# Design review: a minibinder against the bacterial ribonuclease P protein component

Target, the bacterial ribonuclease P protein component: MEGLINRKFRLTKRTDFERVRREGTSYAHPLIVLVACRSEVSPEQAAPENGPNETPERLRIAVAAGKSIGNAVARNYAKRRMREAIRPLIAYMVTGWDLLFLARRPQQKADFEALQHAVKTVLRRAKLLKETR

Starting binder: DDLFDEFLDELKKKKNEKLIKIYKQIKKLIKKDPDSKESKKKFLKLKSSLIEVAEENPADKDLAYDIFDIAKFKFFGTEIDITPW

A model of the two together, with the target as the first chain:
């Protein structure tokens, strides 16, 4: 269970991907690009017992790798590495956002610590990490 | 400006005039209307120019491919199956 990404953190709907494409703000790092878009309140997600103005804030994440990364094995590997770099940071992320991480080619030669630093860097630029003070 | 300003810094380090020109064309298309068929068609025509840059200048190959893949996301979203360069 601890090794699984919670399904509520997964960005899966095509209409949500289209909104992120059109409306998202992008933050580039040599290893990745983050595209961040504020979540929409879904009528289907609203719980009647919670009242009309209480909707659970969501954090949903997707990872992507284009064909220039390489074959399917290379793309799946890049996506897996990004998920692992993101996973320990989820508890520190601001909710209410849909996030897409795109792999860049230099990621292939970077170690995991460099990738995790890149993830932190784009999240900080986007102001998506919770302040400790 | 977020994506384009950050890529410009990397492009200046490469000093590749062909790549900078292609980047500026892509930036202009995205700022004009990335959803129009005309802008998407013009972007796809730049693929051969990016392949040429990558073949002529191997040191710039990664940046050229990254620019194309990320721009393709801006024009097409999840339709990102570009043939290998």
């Amino acid at each position: 269970m601890e090794g699984l990404i919670n399904r509520k953190f997964r960005l899966t709907k095509r209409t949500d991907f289209e909104r992120v494409r059109r409306e998202g703000t992008s933050y580039a790092h040599p290893l990745i690009v983050l595209v961040a878009c504020r979540s929409e309140v879904s009528p289907e997600q609203a719980a009647p017992e919670n009242g009309p103005n209480e909707t659970p804030e969501r954090l949903r994440i997707a990872v992507a790798a284009g064909k220039s990364i390489g074959n399917a094995v290379a793309r799946n590997y890049a996506k897996r590495r990004m998920r692992e770099a993101i996973r320990p940071l989820i508890a520190y992320m601001v909710t209410g956002w849909d996030l897409l991480f795109l792999a860049r080619r230099p990621q292939q030669k970077a170690d995991f610590e460099a990738l995790q630093h890149a993830v932190k860097t784009v999240l900080r630029r986007a102001k998506l990490l919770k302040e400790t003070r | 400006d977020d994506l384009f300003d950050e890529f410009l810094d990397e492009l200046k380090k490469k000093k590749n005039e062909k790549l900078i020109k292609i980047y500026k064309q892509i930036k202009k298309l995205i700022k004009k209307d990335p959803d129009s068929k005309e802008s998407k068609k013009k972007f796809l025509k730049l693929k051969s120019s990016l392949i040429e840059v990558a073949e002529e200048n191997p040191a710039d190959k990664d940046l050229a491919y990254d620019i194309f893949d990320i721009a393709k996301f801006k024009f097409f979203g999840t339709e990102i199956d570009i043939t290998p360069w």

All structures and binding outcomes here are computed predictions, not measurements.

## Round 1

For the variant with D to Q at binder position 35 and F to Q at 73, predicted affinity declined sharply. D35 had formed a salt bridge with target R21, and F73, in helix 4, had packed against target R21, V35 and L100. The variant could not be placed reliably, perhaps because glutamine supplies neither charge nor a hydrophobic face.

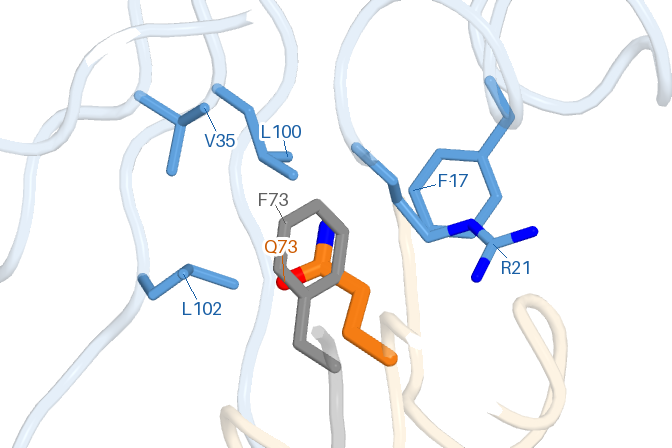
F to Q at position 73 near target R21, V35 and L100, with the old side chain gray, the new one orange and target residues blue. In every panel, a dashed line is a polar contact in that particular model; a bond that most other predictions lack is treated as absent in the text.

## Round 2

The model suggested that K to D at position 61 with I to V at 82 greatly hindered recognition. D61 replaced a like-charge approach to target R105 with a salt bridge, and V82 gained packing on target F17 and A64. Binder D66 stopped packing on R105, but the contacts hardly explained so large a drop.

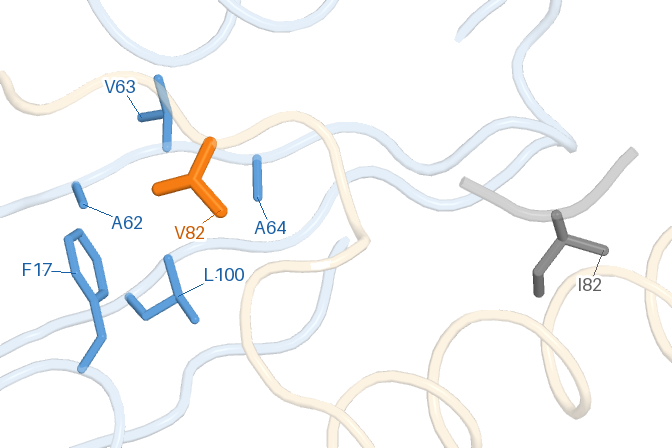
I to V at position 82 near target F17 and A64, with the old binder laid onto the new pose.

## Round 3

When introduced together, K to A at position 74 and F to V at 76 severely impaired predicted binding. K74 had hydrogen-bonded to target R21 and S26, while F76 only grazed the target. No dependable pose emerged, though alanine could not have kept a side-chain bond to S26.

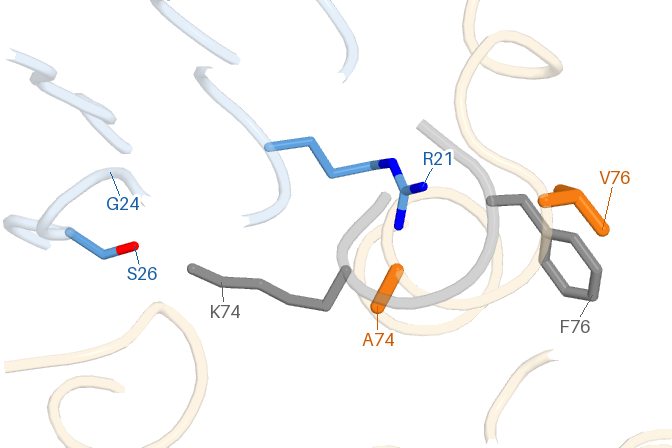
K to A at position 74 and F to V at 76, with target R21 and S26.

## Round 4

E to K at position 6, E to F at 10 and K to R at 61 were expected to leave the binder holding far less tightly. In helix 1, E6 and E10 had paired with target R125 and R104. The new pose was uncertain, plausibly because two acids facing arginines were gone.

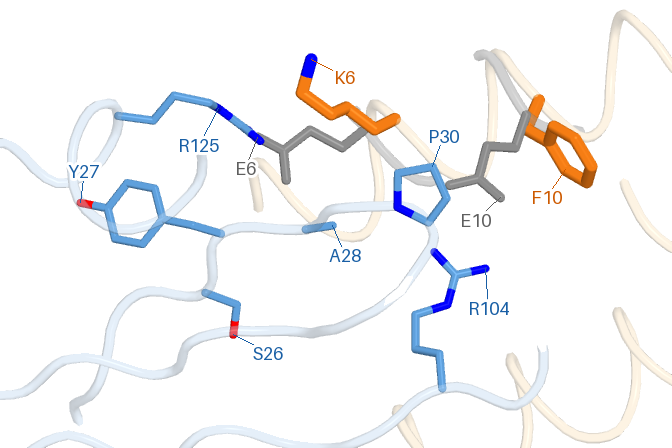
E to K at position 6 and E to F at 10, with target R104 and R125.

## Round 5

With L to A at position 3, E to D at 6, Y to H at 65 and I to Y at 80, predicted affinity declined. A3 lacked the backbone pairing with target S26, D6 had no stable contact, and H65 lost tyrosine's packing on target S68 and R105. Y80 still packed on the target, but binder E10 lost its salt bridge to target R104, suggesting that helix 1 had shifted.

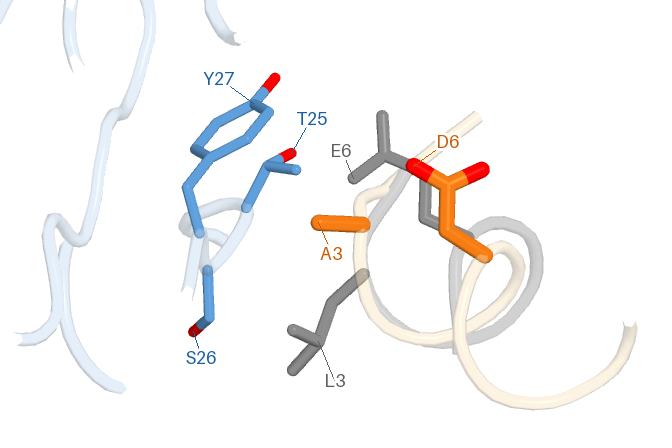
L to A at position 3 and E to D at 6 by target T25, S26 and Y27, with the old binder superposed on the new pose.

## Round 6

The model suggested that E to H at position 10, D to P at 35, Y to R at 65 and D to N at 69 strongly hindered recognition. The original residues had bridged to target R104 and R21, packed on R105 and hydrogen-bonded to S68. No credible pose remained; removing three acids and adding an arginine probably suited this basic surface poorly.

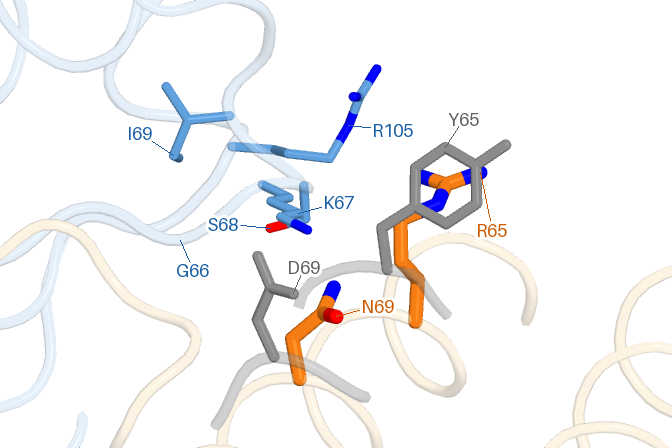
D to N at position 69 and Y to R at 65, with target S68 and R105.

## Round 7

Introducing D to T at position 2, E to Q at 10, D to W at 35 and T to Y at 83 greatly impaired predicted binding. W35 and Y83 found packing on target R22 and R83, but that apparently could not offset losing the salt bridges to target R104 and R21.

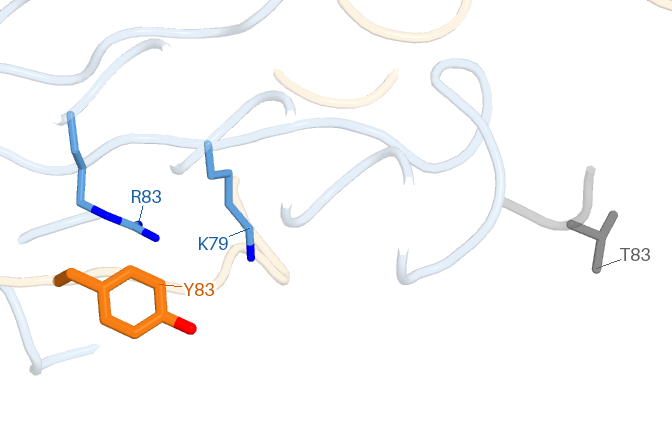
T to Y at position 83 beside target K79 and R83, with the old binder laid onto the new pose.

## Round 8

K to E at position 74 with T to V at 83 was expected to loosen binding greatly. The variant had no reliable pose. T83 had made no lasting contact, so suspicion fell on the loss of K74, which had bonded to target R21 and S26, though neither edit was isolated.

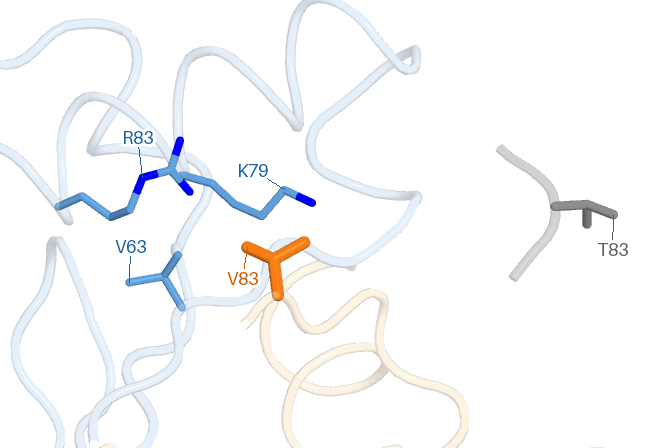
T to V at position 83 near target V63, K79 and R83, with the variant laid onto the earlier pose.

## Round 9

For the variant with D to Q at position 1, E to G at 79 and I to F at 80, predicted affinity improved, and it became the incumbent. In the binder's strand, F80 kept isoleucine's packing on target A65 and G66 and added A64 and L102. G79 gained a backbone hydrogen bond with target K67, while Q1 only brushed the target. A broad ring and a flexible neighbour may together have seated the strand better.

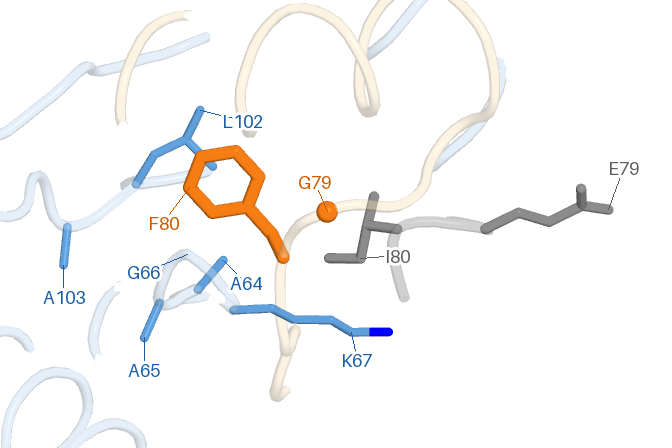
I to F at position 80 and E to G at 79 by target A64, G66, K67 and L102, with the old binder superposed on the new pose.

## Round 10

The model suggested that K to R at position 61, F to M at 73 and 75, and F to N at 80 badly hindered recognition. N80 lost its hold on the target, and the bond from binder G79 to target K67 vanished. M73 traded target R21 and L100 for L102. Losing aromatic packing was a plausible cause.

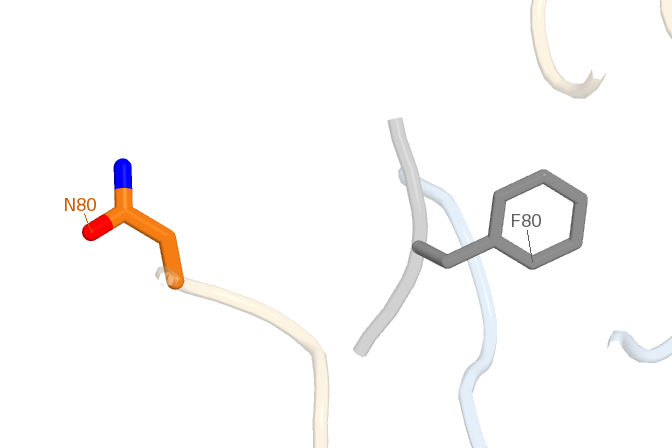
F to N at position 80, with the old binder laid onto the new pose and no target residue near enough to draw.

## Round 11

When introduced into the incumbent, E to Q at position 6, D to Q at 62 and W to Q at 85 impaired predicted binding. The salt bridges to target R125 and R105 disappeared. Q85 kept a backbone bond with target I61 but lost much of tryptophan's packing, including F9, I86 and I90. Either kind of loss could have contributed.

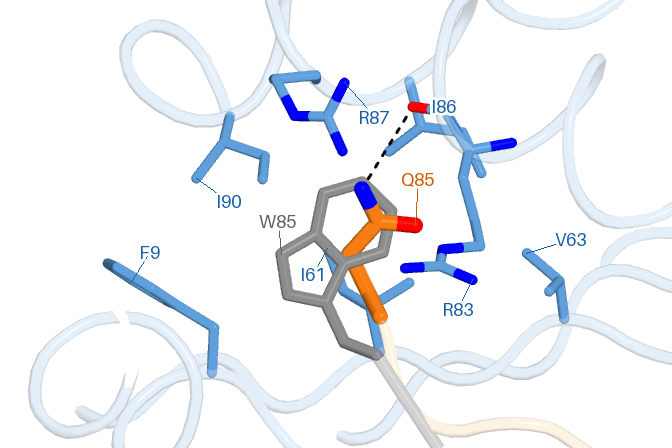
W to Q at position 85, with target F9, I61, R83, I86 and I90.

## Round 12

L to S at position 63, D to M at 69, F to W at 75 and D to N at 81 were expected to weaken binding greatly. M69 lost the hydrogen bonds to target S68. N81 kept its backbone pairing with target A65 but not the salt bridges to R75 and K79, suggesting that charge mattered there.

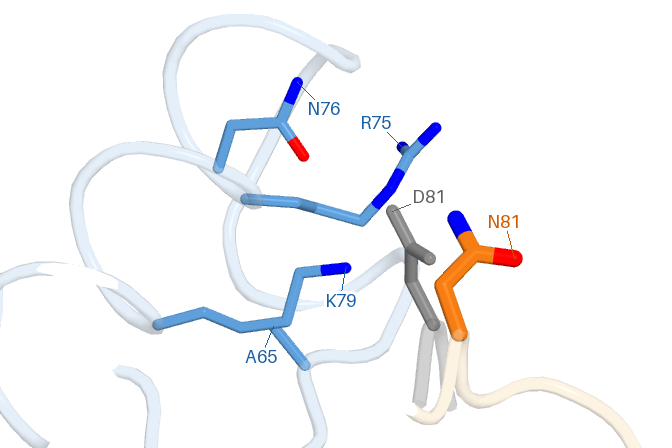
D to N at position 81, with target A65, R75 and K79.

## Round 13

With Y to H at position 65 and D to E at 66, predicted affinity fell steeply. H65 lost contact with target S68 and R105, while E66 kept the bridge to target R104 but stopped packing on R105. The longer acid may have disturbed a close fit.

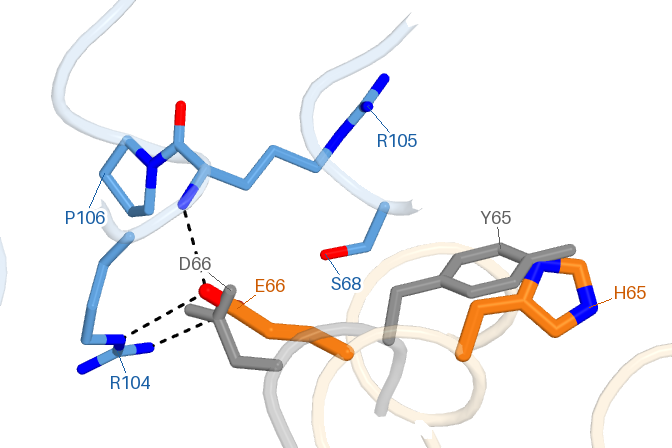
D to E at position 66 and Y to H at 65, with target S68, R104 and R105.

## Round 14

The model suggested that D to N at position 2, Y to H at 65, T to G at 83 and W to Q at 85 enhanced recognition, making this the new incumbent. G83 kept the backbone pairing with target V63. Q85 gave up tryptophan's site and hydrogen-bonded to the backbones of target I5, L11 and V63. H65 packed as tyrosine had, and N2 barely reached the target. Since H65 and Q85 had also appeared in losing variants, their value probably depended on context, perhaps a tail freed by glycine.

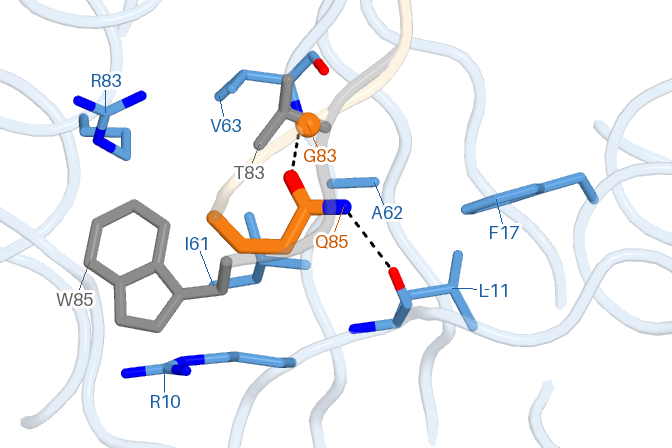
W to Q at position 85 and T to G at 83, with target R10, L11, A62 and V63.

## Round 15

Introducing K to W at position 74 and D to Q at 81 severely impaired predicted binding. W74 lost lysine's side-chain bond to the backbone of target R21. Q81 replaced the salt bridge to target R75 with hydrogen bonds to R75 and N76, and binder G79 parted from target K67. Neutral replacements again seemed inadequate at 81.

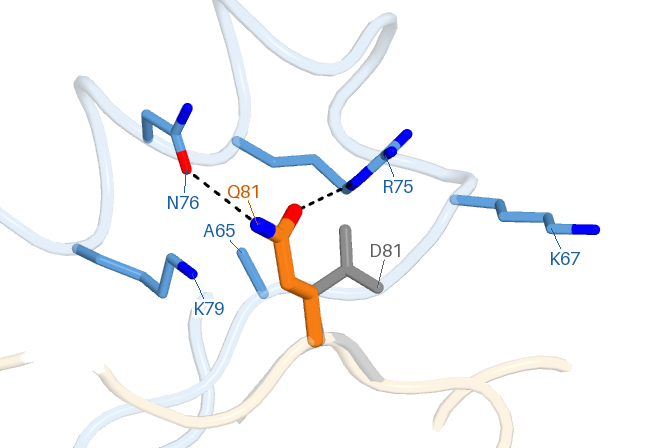
D to Q at position 81, with target A65, R75, N76 and K79.

## Round 16

L to A at position 3 with E to D at 6 was expected to tighten binding, and the pair was carried forward. L3 had by then only skimmed target S26, whereas A3 paired with its backbone and packed on S26 and A28. D6 retained the bonds to target A28 and R125. Shorter side chains may have let helix 1 settle closer, although both edits had been part of the loss in round 5, on another background and with other partners.

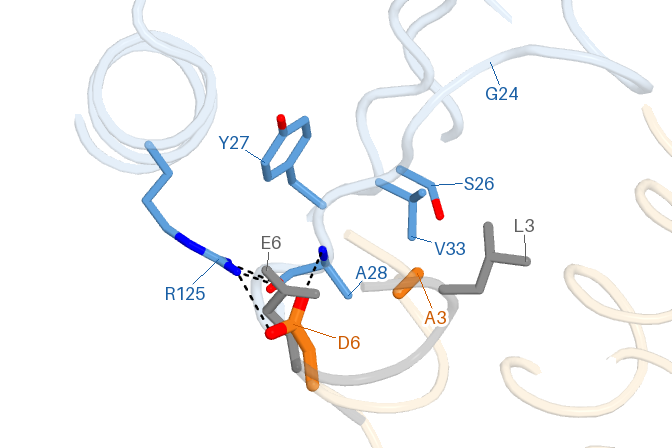
E to D at position 6 and L to A at 3, with target S26, A28 and R125.

## Round 17

For the variant with H to Y at position 65, F to M at 75 and G to E at 83, predicted affinity declined. E83 gained salt bridges to target K79 and R83, but Y65 lacked packing on target S68, and binder D35 lost its bridge to target R21. The new charge pairs apparently did not compensate.

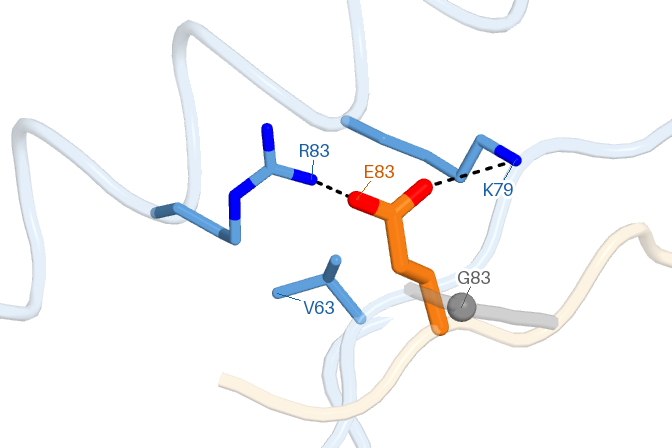
G to E at position 83, with target V63, K79 and R83.

## Round 18

The model suggested that E to Y at position 10, F to Y at 76, F to L at 80 and I to Y at 82 greatly hindered recognition. No trustworthy pose was found. The edits removed the acid facing target R104 and reshaped the side chains packed on target F17, A64 and L102, either of which might have been responsible.

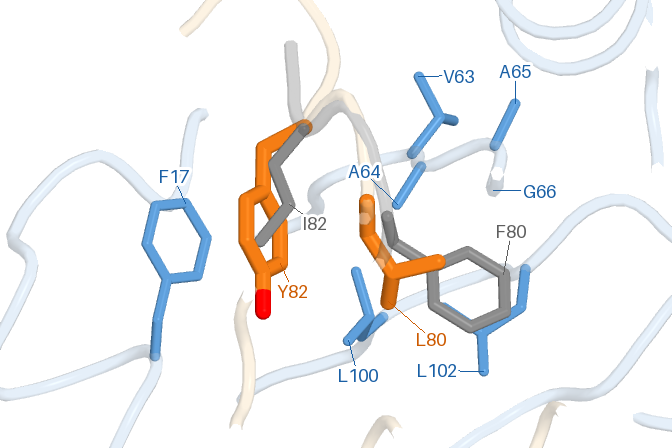
I to Y at position 82 and F to L at 80, with target F17, A64 and L102.

## Round 19

When introduced into the incumbent, A to P at position 3, K to E at 61 and L to S at 63 impaired predicted binding. P3 lost the hydrogen bonds to target S26, consistent with proline's missing amide hydrogen. E61 bridged to target R105 and S63 still grazed R104, but binder I70 stopped packing on target V33 and L102.

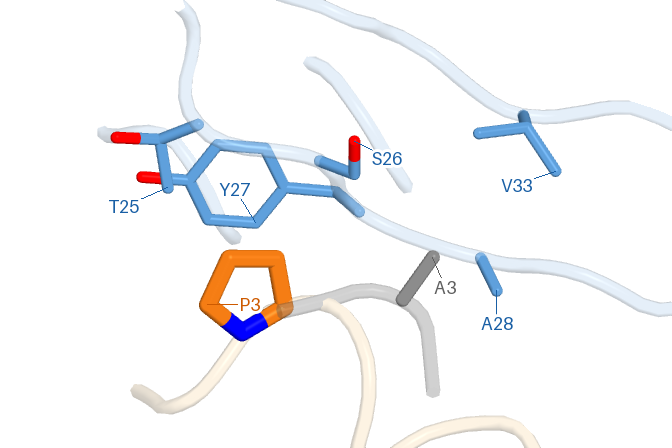
A to P at position 3, with target T25, S26 and A28.

## The final design

The best design was the round 16 incumbent, combining the edits of rounds 9, 14 and 16. It was predicted to bind far better than the start, with a confidently modelled interface.

Final binder: QNAFDDFLDELKKKKNEKLIKIYKQIKKLIKKDPDSKESKKKFLKLKSSLIEVAEENPADKDLAHDIFDIAKFKFFGTGFDIGPQ

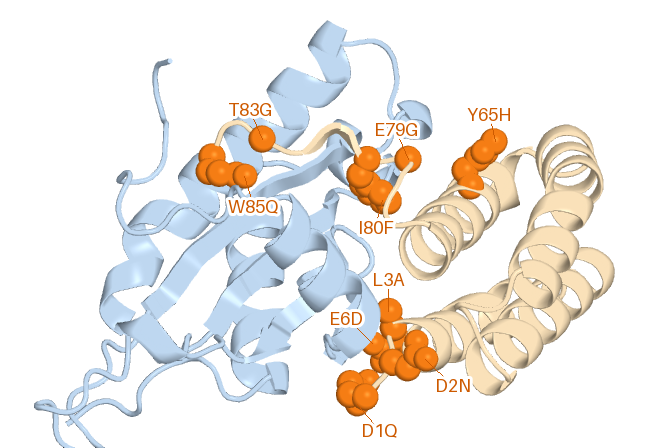
The final complex, with the target pale blue, the binder pale orange and side chains that differ from the start as orange spheres.

## What the target wants

The predictions favored acids facing the target's basic residues: binder D6 at R125, E10 and D66 at R104, D35 at R21, D62 at R105, and D81 at R75 and K79. They also favored hydrophobic packing, with binder I70, F73, F80 and I82 covering target V33, L100, L102, A64 and F17.

Hydrogen bonds completed the interface. Binder residues 79 to 83 ran along target V63 to K67, with glycine at both ends, and Q85 bonded to nearby target backbone. Small A3 paired with target S26, D69 bonded to target S68, and K74 reached the backbone of target R21 and R22.

The predictions argued against neutralizing the established acids, replacing F73 or K74, lengthening D66, or putting proline at 3 or a small polar residue at 80. Extra salt bridges from 61 or 83 did not rescue their variants. Every round combined edits, so these preferences remain inferences rather than isolated effects.